Engineer: A glutamate on a target helix stands out here, an acid with greasy neighbors. The target is an SCO family protein from bacteria, and the binder is a 91-residue minibinder of three helices.

Target: MFRTVFSNIKLVAAMLIFAACSNVQQQQALQALPYYNTPDFAPIFLTKDQSAARQITHTIGDFALTNQHNQPITQKNIEGKIHVADFIFTSCGSICPIMTKQMKLLQKEFANNPNIVMLSYSVTPWIDSVQHLNNYTKANGIYANNWHFLTGSKADIYTLARKAYFAEEDLGFSKDSSQFLHTEHVLLVDKTKRIRGIYNGTLQLEMEQLIKDIKQLELE

Starting binder: MSREEQIEFFKKQIELGRIYLEFGNTLSQIRHGVSFSLMQAFKFVETEEDRAEFQRLVAEFFGKEARELEGARRLIREAIELFERILRKAQ

Folding the sequences together gives this model.
């Protein structure tokens, strides 16, 4: 059993990641947060001497969408900034109100912080027009200038969700008859557009840790 | 990190583990729970004994059993046990 488990490239990566954890007190400090390079969310810890550009190939790609104020939002709005991403639809009666409440914890901490962006992508952009998102944000006490609710092409949003942010069908929920993309994951992305954390957006304890991790990334 | 912050941290990790055991319905949810708990705790596992147990849990997370629901659930239970042991030492 253990010999077979330890005979492949996953074993080598696991040994490096967690051998480094056991060595943090003796050797070089690891970076405080991992990287997530693949949809299975296997964490990769790098030392401060290792280059993310060589080791972590997955980055958030370019996009062009429109926020609740009819402003264009693109990769230029996240360039050099830390961002948090989630996926919502405003007609959801269960998970989306919970996730919006939890994301408001980030608003309280980071409203108008020029280094932090919050992105809530509509997975029902054919329902969630700019005006609908504007009404939704007003009704829910969403005021931060660095929090964008995004609508636009369904194809573009779904490509981002699946390929950039690793959202998959059935993450956290059974399929429903709407065939909408559903995920409770909230993703933390650093200034180089690399994923550094994945959080259950329905759990306040995980969202509180996200706040701490954002503050940690600001020190990088 | 202060001893009080360390105690509060492990109490939160134990609570999260129990939430995933009670309410987690899919392999993806349970694997996230294991991964989150292990990744948040790695910097607070200090003794040789606790570190050895932690490293075993990490190795098993990447193994075949953790890719099945019951195996992943077992890892959460064992992580909670480790965290309870660490918490008792800190108190």
């Amino acid at each position: 059993m253990f010999r077979t488990v330890f005979s492949n490239i996953k074993l080598v990566a696991a040994m490096l990641i967690f051998a480094a954890c056991s060595n943090v007190q003796q050797q070089q400090a690891l970076q405080a947060l991992p990287y997530y390079n693949t949809p299975d969310f296997a964490p990769i810890f790098l030392t401060k001497d290792q280059s993310a550009a060589r080791q972590i190939t997955h980055t958030i790609g370019d996009f062009a969408l429109t926020n609740q104020h009819n402003q264009p939002i693109t990769q230029k709005n996240i360039e050099g900034k830390i961002h948090v991403a989630d996926f919502i639809f405003t007609s959801c009666g269960s998970i989306c109100p919970i996730m919006t409440k939890q994301m408001k914890l980030l608003q309280k901490e980071f409203a108008n912080n020029p280094n932090i962006v919050m992105l809530s992508y509509s997975v029902t952009p054919w329902i969630d027009s700019v005006q609908h998102l504007n009404n939704y944000t007003k009704a829910n006490g969403i005021y931060a200038n660095n929090w964008h609710f995004l609508t636009g092409s369904k194809a573009d949003i779904y490509t981002l969700a699946r390929k950039a942010y690793f959202a998959e069908e059935d993450l956290g929920f059974s399929k429903d008859s709407s065939q909408f993309l559903h995920t409770e994951h909230v993703l933390l992305v650093d200034k180089t557009k690399r994923i550094r954390g994945i959080y259950n957006g329905t759990l306040q304890l995980e969202m509180e840790q996200l706040i701490k991790d954002i503050k940690q990334l600001e020190l990088e | 990190m202060s001893r009080e912050e360390q105690i509060e941290f492990f109490k939160k990790q134990i609570e999260l583990g129990r939430i995933y055991l009670e309410f987690g319905n899919t392999l993806s949810q349970i694997r996230h729970g294991v991964s989150f708990s292990l990744m948040q705790a790695f910097k607070f596992v200090e003794t040789e004994e606790d570190r050895a147990e932690f490293q075993r849990l990490v190795a098993e997370f990447f193994g075949k059993e953790a890719r099945e629901l019951e195996g992943a659930r077992r890892l959460i239970r064992e992580a909670i046990e480790l965290f309870e042991r660490i918490l008792r030492k800190a108190q």

How does the starting design meet that glutamate?

Analyst: It is E206 on the target. In the starting model, binder residues Y20 and H32 both hydrogen-bond to it, while F36 packs against it and against the target's Y199 and Q209. Nearby, the binder's L16 and I19 cover the target's L205 and L203. At the other end of the site, M39 and F42 pack on the target's F45. All of this is computed, not measured: a model predicts each complex and scores its interface. Whether any of these designs really binds is unknown.

Engineer: Take E to T at position 68, in the loop after helix 3. How does this variant fare?

Analyst: It comes out ahead in the prediction and becomes the reference. Neither E68 nor T68 has a steady target contact, so the residue itself doesn't explain the gain. The binder does settle slightly differently: S35 now hydrogen-bonds to the backbone of the target's F41, and M39 packs on P34.

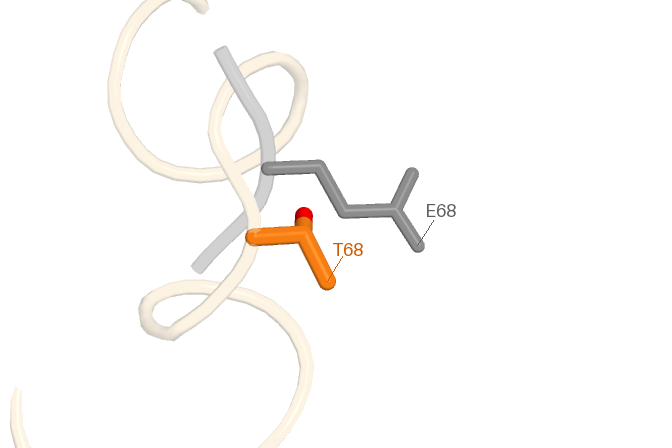
Close-up of E68T, with the old side chain in gray and the new one in orange; target residues would be blue, but none is close enough to be drawn. Each close-up shows one of several predicted models, with close polar atoms joined by dashes; the text follows the consensus of the predictions, so the two can differ.

Engineer: Next, two mutations together: H to N at position 32, in helix 2, and R to L at position 67, in the loop.

Analyst: The pair is predicted to be badly damaging, so the reference stays. There, H32 packs on the target's F41, I198 and Y199 and hydrogen-bonds to E206, while R67 forms a salt bridge with D40. With both changed, the model no longer places the binder with confidence. Leucine can't pair with D40's charge, which may contribute, but the two mutations can't be separated.

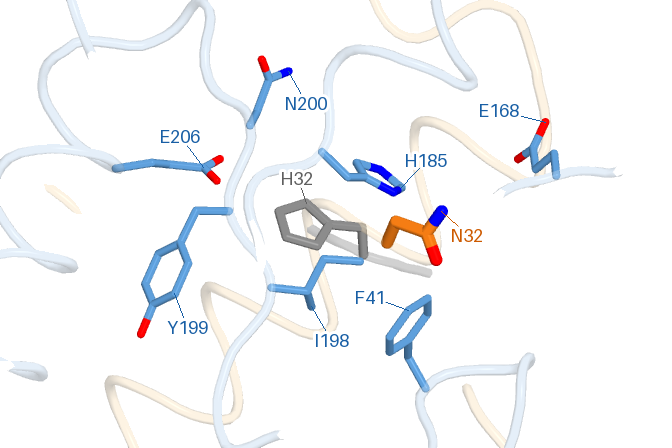
Close-up of H32N, with the target's F41, E168, H185, I198, Y199, N200 and E206.

Engineer: What about I to L at position 19, in helix 1, with R to H at position 31, in helix 2?

Analyst: Binding is predicted to weaken sharply, and the reference is unchanged. I19 packs on the target's L203, and R31 hydrogen-bonds to the backbone of D40. The model finds no reliable placement for the variant. Histidine is shorter than arginine and may not reach D40 as well, though the leucine could equally be at fault.

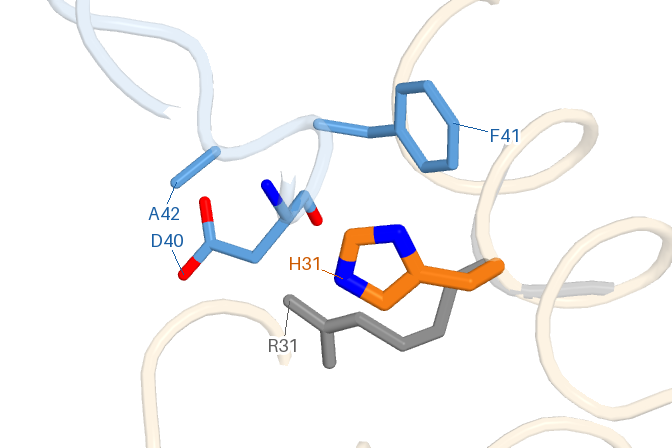
Close-up of R31H, with the variant laid onto the earlier design's pose and the target's D40, F41 and A42 shown.

Engineer: Now a single mutation in helix 1, L to I at position 16.

Analyst: This one is predicted to strengthen binding, and it is carried forward. Both leucine and isoleucine pack on the target's L205 and E206, so the list of contacts doesn't account for the gain. The two side chains are equally greasy but differently shaped, and a better fit is a plausible inference, no more. The binder also shifts a little.

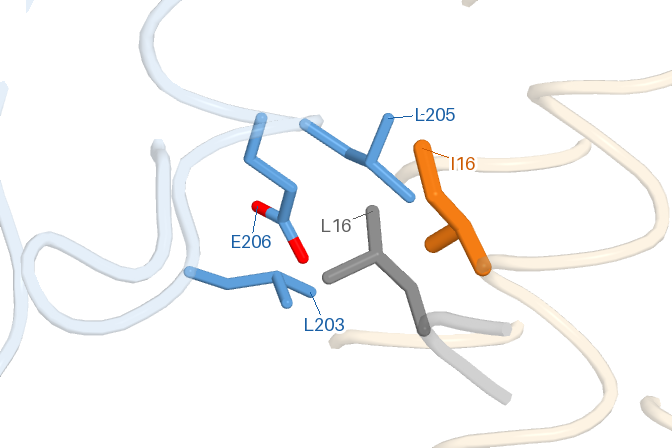
Close-up of L16I, with the target's L203, L205 and E206.

Engineer: Positions 19 and 31 again, this time I to V and R to K.

Analyst: The predicted effect is strongly negative, and the reference holds. In it, I19 covers the target's L203, while R31 makes only slight contact with D40. Once more the model can't settle on a placement. Lysine keeps the positive charge, so if position 31 is to blame, charge alone isn't enough there. If it is position 19, being greasy isn't enough. The pairing leaves that open.

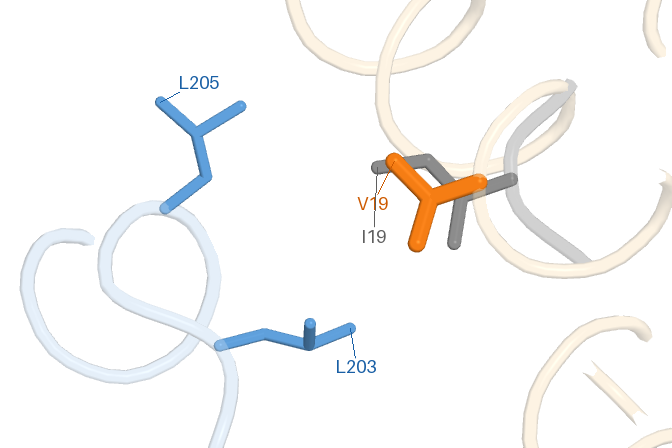
Close-up of I19V, with the target's L203 and L205.

Engineer: Two mutations in helix 2: S to Q at position 35 and F to N at position 42.

Analyst: Together they are predicted to boost binding, and both are kept. S35 packs on the target's F41 and hydrogen-bonds to its backbone. Q35 still packs there, and it also hydrogen-bonds to Y36 and to the backbone of I198. Glutamine's greater length probably helps it reach them. F42 packs on L30, A32 and F45, of which N42 keeps only F45. Elsewhere, Q40 gains a hydrogen bond to D213. The gain belongs to the pair, not to either mutation alone.

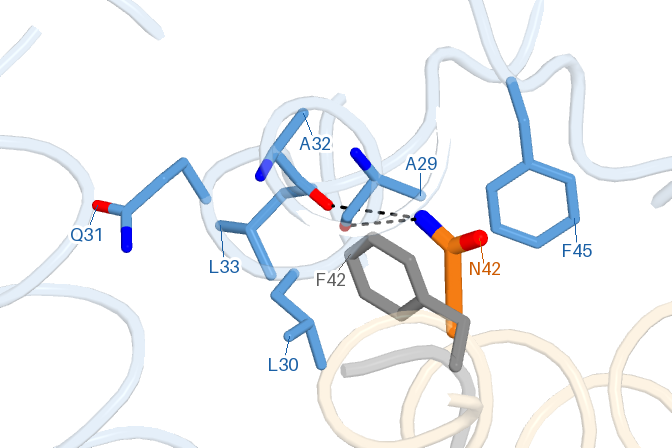
Close-up of F42N, with the target's A29, L30, Q31, A32, L33 and F45.

Engineer: And F to Y at position 61, in helix 3?

Analyst: It is predicted to be tolerated, with binding about level, so the reference stays as it is. F61 packs on the target's F41, A42 and P43. Y61 keeps A42 and P43 and adds a hydrogen bond to the backbone of D40, while R31 loses its own bond to that backbone. One contact may simply be traded for another.

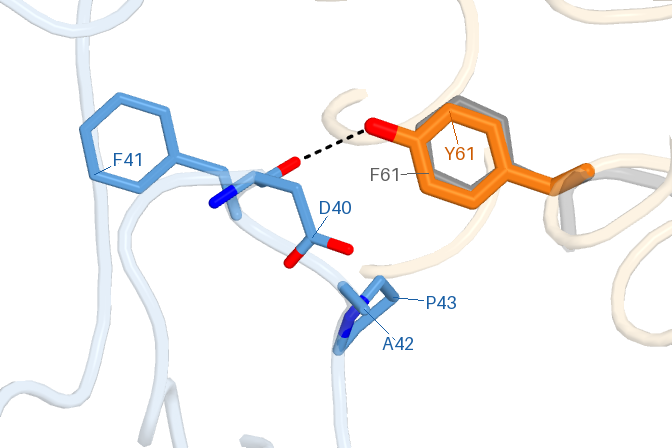
Close-up of F61Y, with the old binder laid onto the new pose and the target's D40, F41, A42 and P43 shown.

Engineer: The same swap, F to Y, but at position 36 in helix 2.

Analyst: Here binding is predicted to diminish severely, and the mutation is dropped. F36 packs on the target's Y199, E206 and Q209. With tyrosine the model loses confidence in how the binder sits. Tyrosine is still aromatic, so the likely problem is the added hydroxyl, which seems poorly accommodated at this spot.

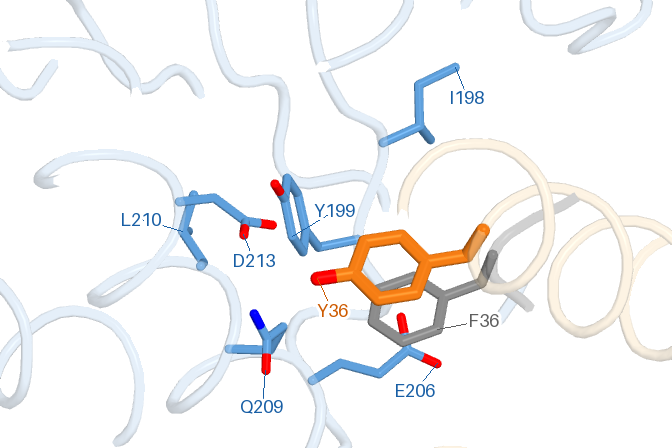
Close-up of F36Y, with the variant laid onto the earlier design's pose and the target's I198, Y199, E206, Q209, L210 and D213 shown.

Engineer: Suppose both swaps are made at once, F to Y at position 36 and F to Y at position 61.

Analyst: The double variant falls far behind in the prediction, and the reference survives. Again there is no dependable placement. Y36 alone does the same damage and Y61 alone is tolerated, so position 36 is the likely cause. Whatever Y61 offers near D40 doesn't rescue it.

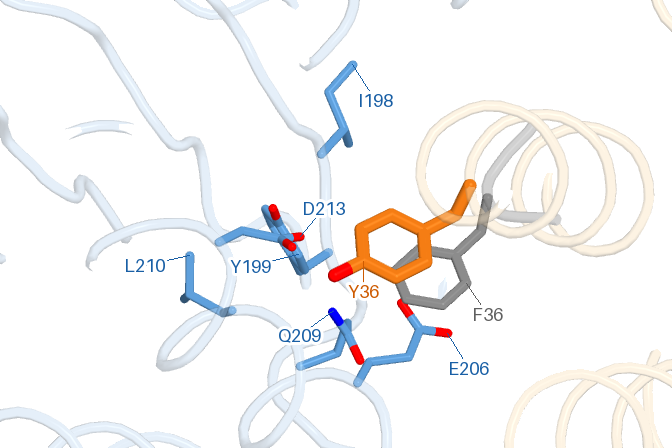
Close-up of F36Y in the double variant, laid onto the earlier design's pose, with the target's I198, Y199, E206, Q209, L210 and D213.

Engineer: Q to I at position 29, in helix 2, with F to L at position 61?

Analyst: The pair is predicted to be very damaging and isn't adopted. Q29 has no steady contact in the reference, and I29 packs on the target's E184, a poor match for a greasy side chain. L61 loses the packing of F61 on F41, A42 and P43, perhaps because it is smaller and not aromatic. Q35 also loses its contacts with Y36. Either mutation could be responsible.

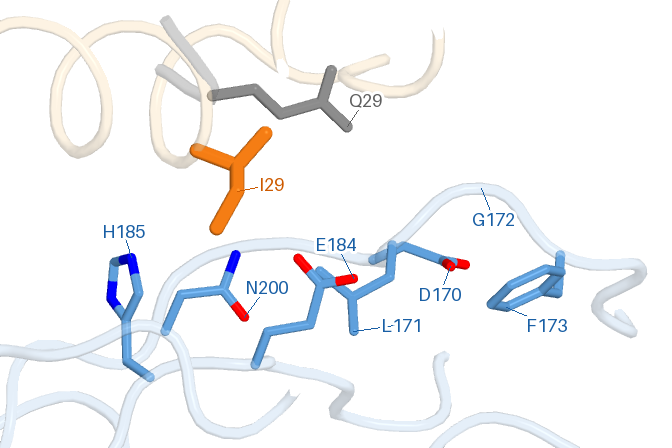
Close-up of Q29I, with the target's D170, L171, G172, F173, E184, H185 and N200.

Engineer: Next, N to K at position 42, in helix 2, and E to R at position 46, in the loop that follows.

Analyst: This variant ends up far behind in the prediction, leaving the reference in place. N42 packs on the target's F45, and K42 loses that contact. Neither E46 nor R46 touches the target steadily. The binder is placed differently altogether, so these local contacts explain little, and the two mutations aren't separated.

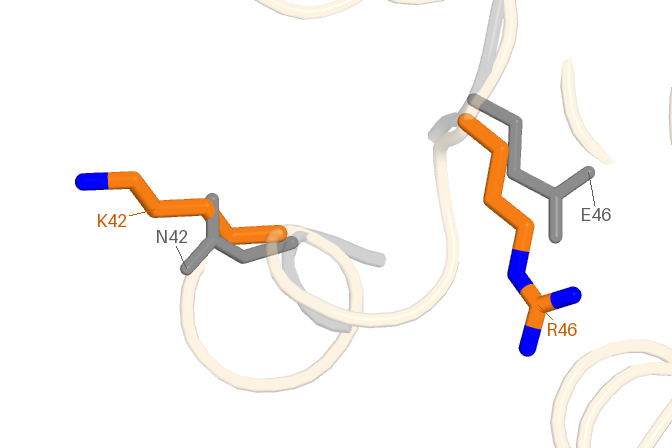
Close-up of N42K and E46R, with the old binder laid onto the new pose; no target residue is close enough to be drawn.

Engineer: A small change in helix 1: E to D at position 8.

Analyst: Even so, it is predicted to weaken binding, and the reference stands. E8 has no steady contact, and D8 only grazes the target's K212. The losses lie elsewhere: R31 to the backbone of D40, Q35 to the backbone of I198, and Q40 to Q209. Why so modest a swap would cause them isn't clear from the contacts.

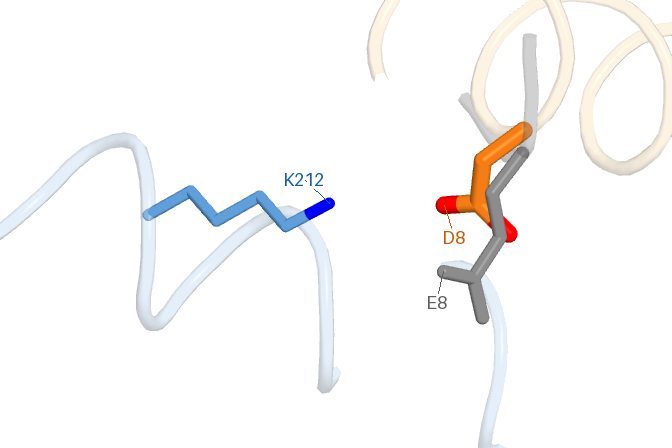
Close-up of E8D, with the target's K212.

Engineer: F to I at position 23, in helix 1, together with F to S at position 54, in helix 3?

Analyst: The predicted effect is heavily negative, so neither mutation is kept. Position 23 has no steady target contact before or after. F54 packs on the target's F45, and S54 doesn't. Serine is small and polar, so losing that aromatic contact probably hurts, though I23 may share the blame.

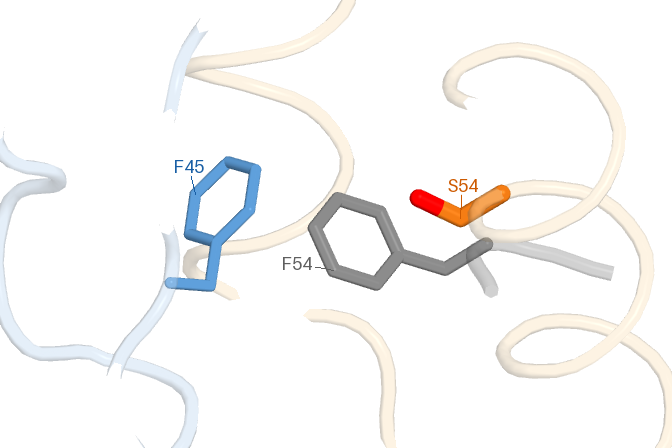
Close-up of F54S, with the target's F45.

Engineer: F to Y at position 61 once more, now with F to L at position 10, in helix 1.

Analyst: This pair is predicted to be advantageous and becomes the reference. Y61 packs on the target's F41, A42 and P43 and hydrogen-bonds to the backbone of D40. Position 10 has no steady target contact either way. Since Y61 alone leaves binding about level, L10 seems to matter, by itself or in combination, but the contacts don't show how.

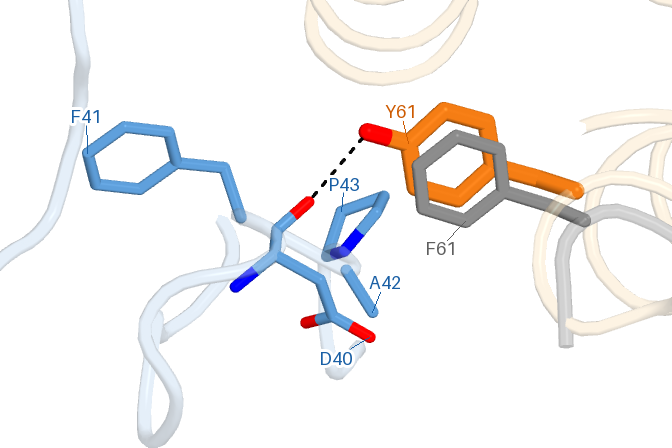
Close-up of F61Y, with the target's D40, F41, A42 and P43.

Engineer: E to K at position 48, at the start of helix 3?

Analyst: Essentially no change is predicted, and the reference is kept. Neither side chain has a steady target contact, which fits with the reversed charge making little difference.

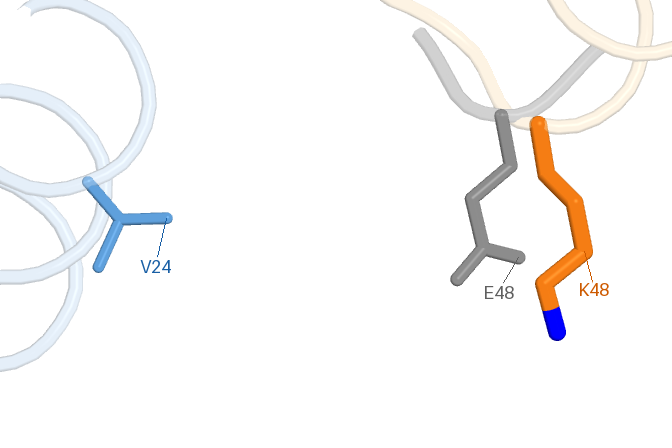
Close-up of E48K, with the target's V24.

Engineer: And F to K at position 62, in helix 3?

Analyst: It comes out ahead in the prediction and is carried forward. Both F62 and K62 pack on the target's A42. Lysine's long carbon chain can plausibly keep that contact, so an aromatic ring doesn't seem to be needed here.

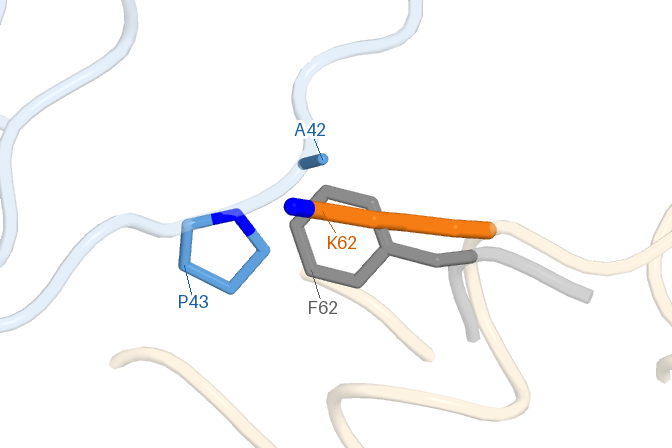
Close-up of F62K, with the target's A42 and P43.

Engineer: That is the last variant. Which design leads?

Analyst: The one with K62, which is predicted to bind far better than the starting design. It carries L10, I16, Q35, N42, Y61, K62 and T68.

Final binder: MSREEQIEFLKKQIEIGRIYLEFGNTLSQIRHGVQFSLMQANKFVETEEDRAEFQRLVAEYKGKEARTLEGARRLIREAIELFERILRKAQ

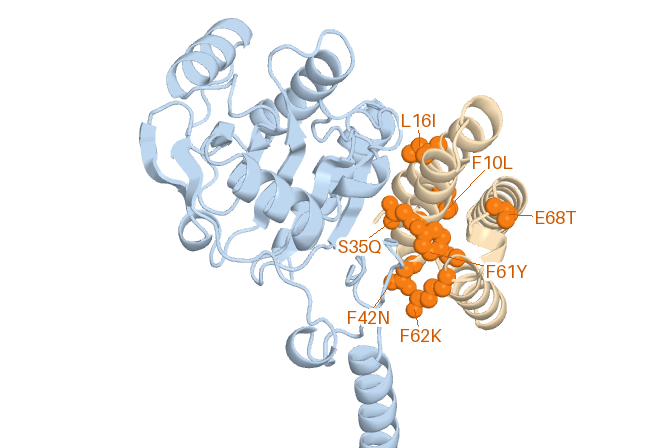
The whole final complex, target in pale blue and binder in pale orange, with the side chains that differ from the start as orange spheres.

Engineer: So what does this target want from a binder?

Analyst: Around E206, the predictions favor a phenylalanine at position 36, not a tyrosine, with Y20 and H32 hydrogen-bonding to the acid. Beside it, a greasy, branched side chain at position 16 suits L205, with isoleucine ahead of leucine.

In the middle, a long polar residue at position 35 can reach Y36 and the backbone of I198, though its benefit is only seen together with N42. At position 61, an aromatic ring suits F41, A42 and P43. Tyrosine is at least as good as phenylalanine, while leucine appears only in a failing pair. Position 62 accepts lysine against A42, and F54 is worth keeping against F45.

The target's acids favor positive or polar partners: R67 beside D40, and K43 and Q40 beside D213. Changes at positions 19, 31, 32 and 67 fare badly, but always in pairs, so caution is wiser than a firm rule. One loose end is K12, which sits near the target's K212 in the final model. Like charges repel, so that spot is worth a look, though no variant tests it.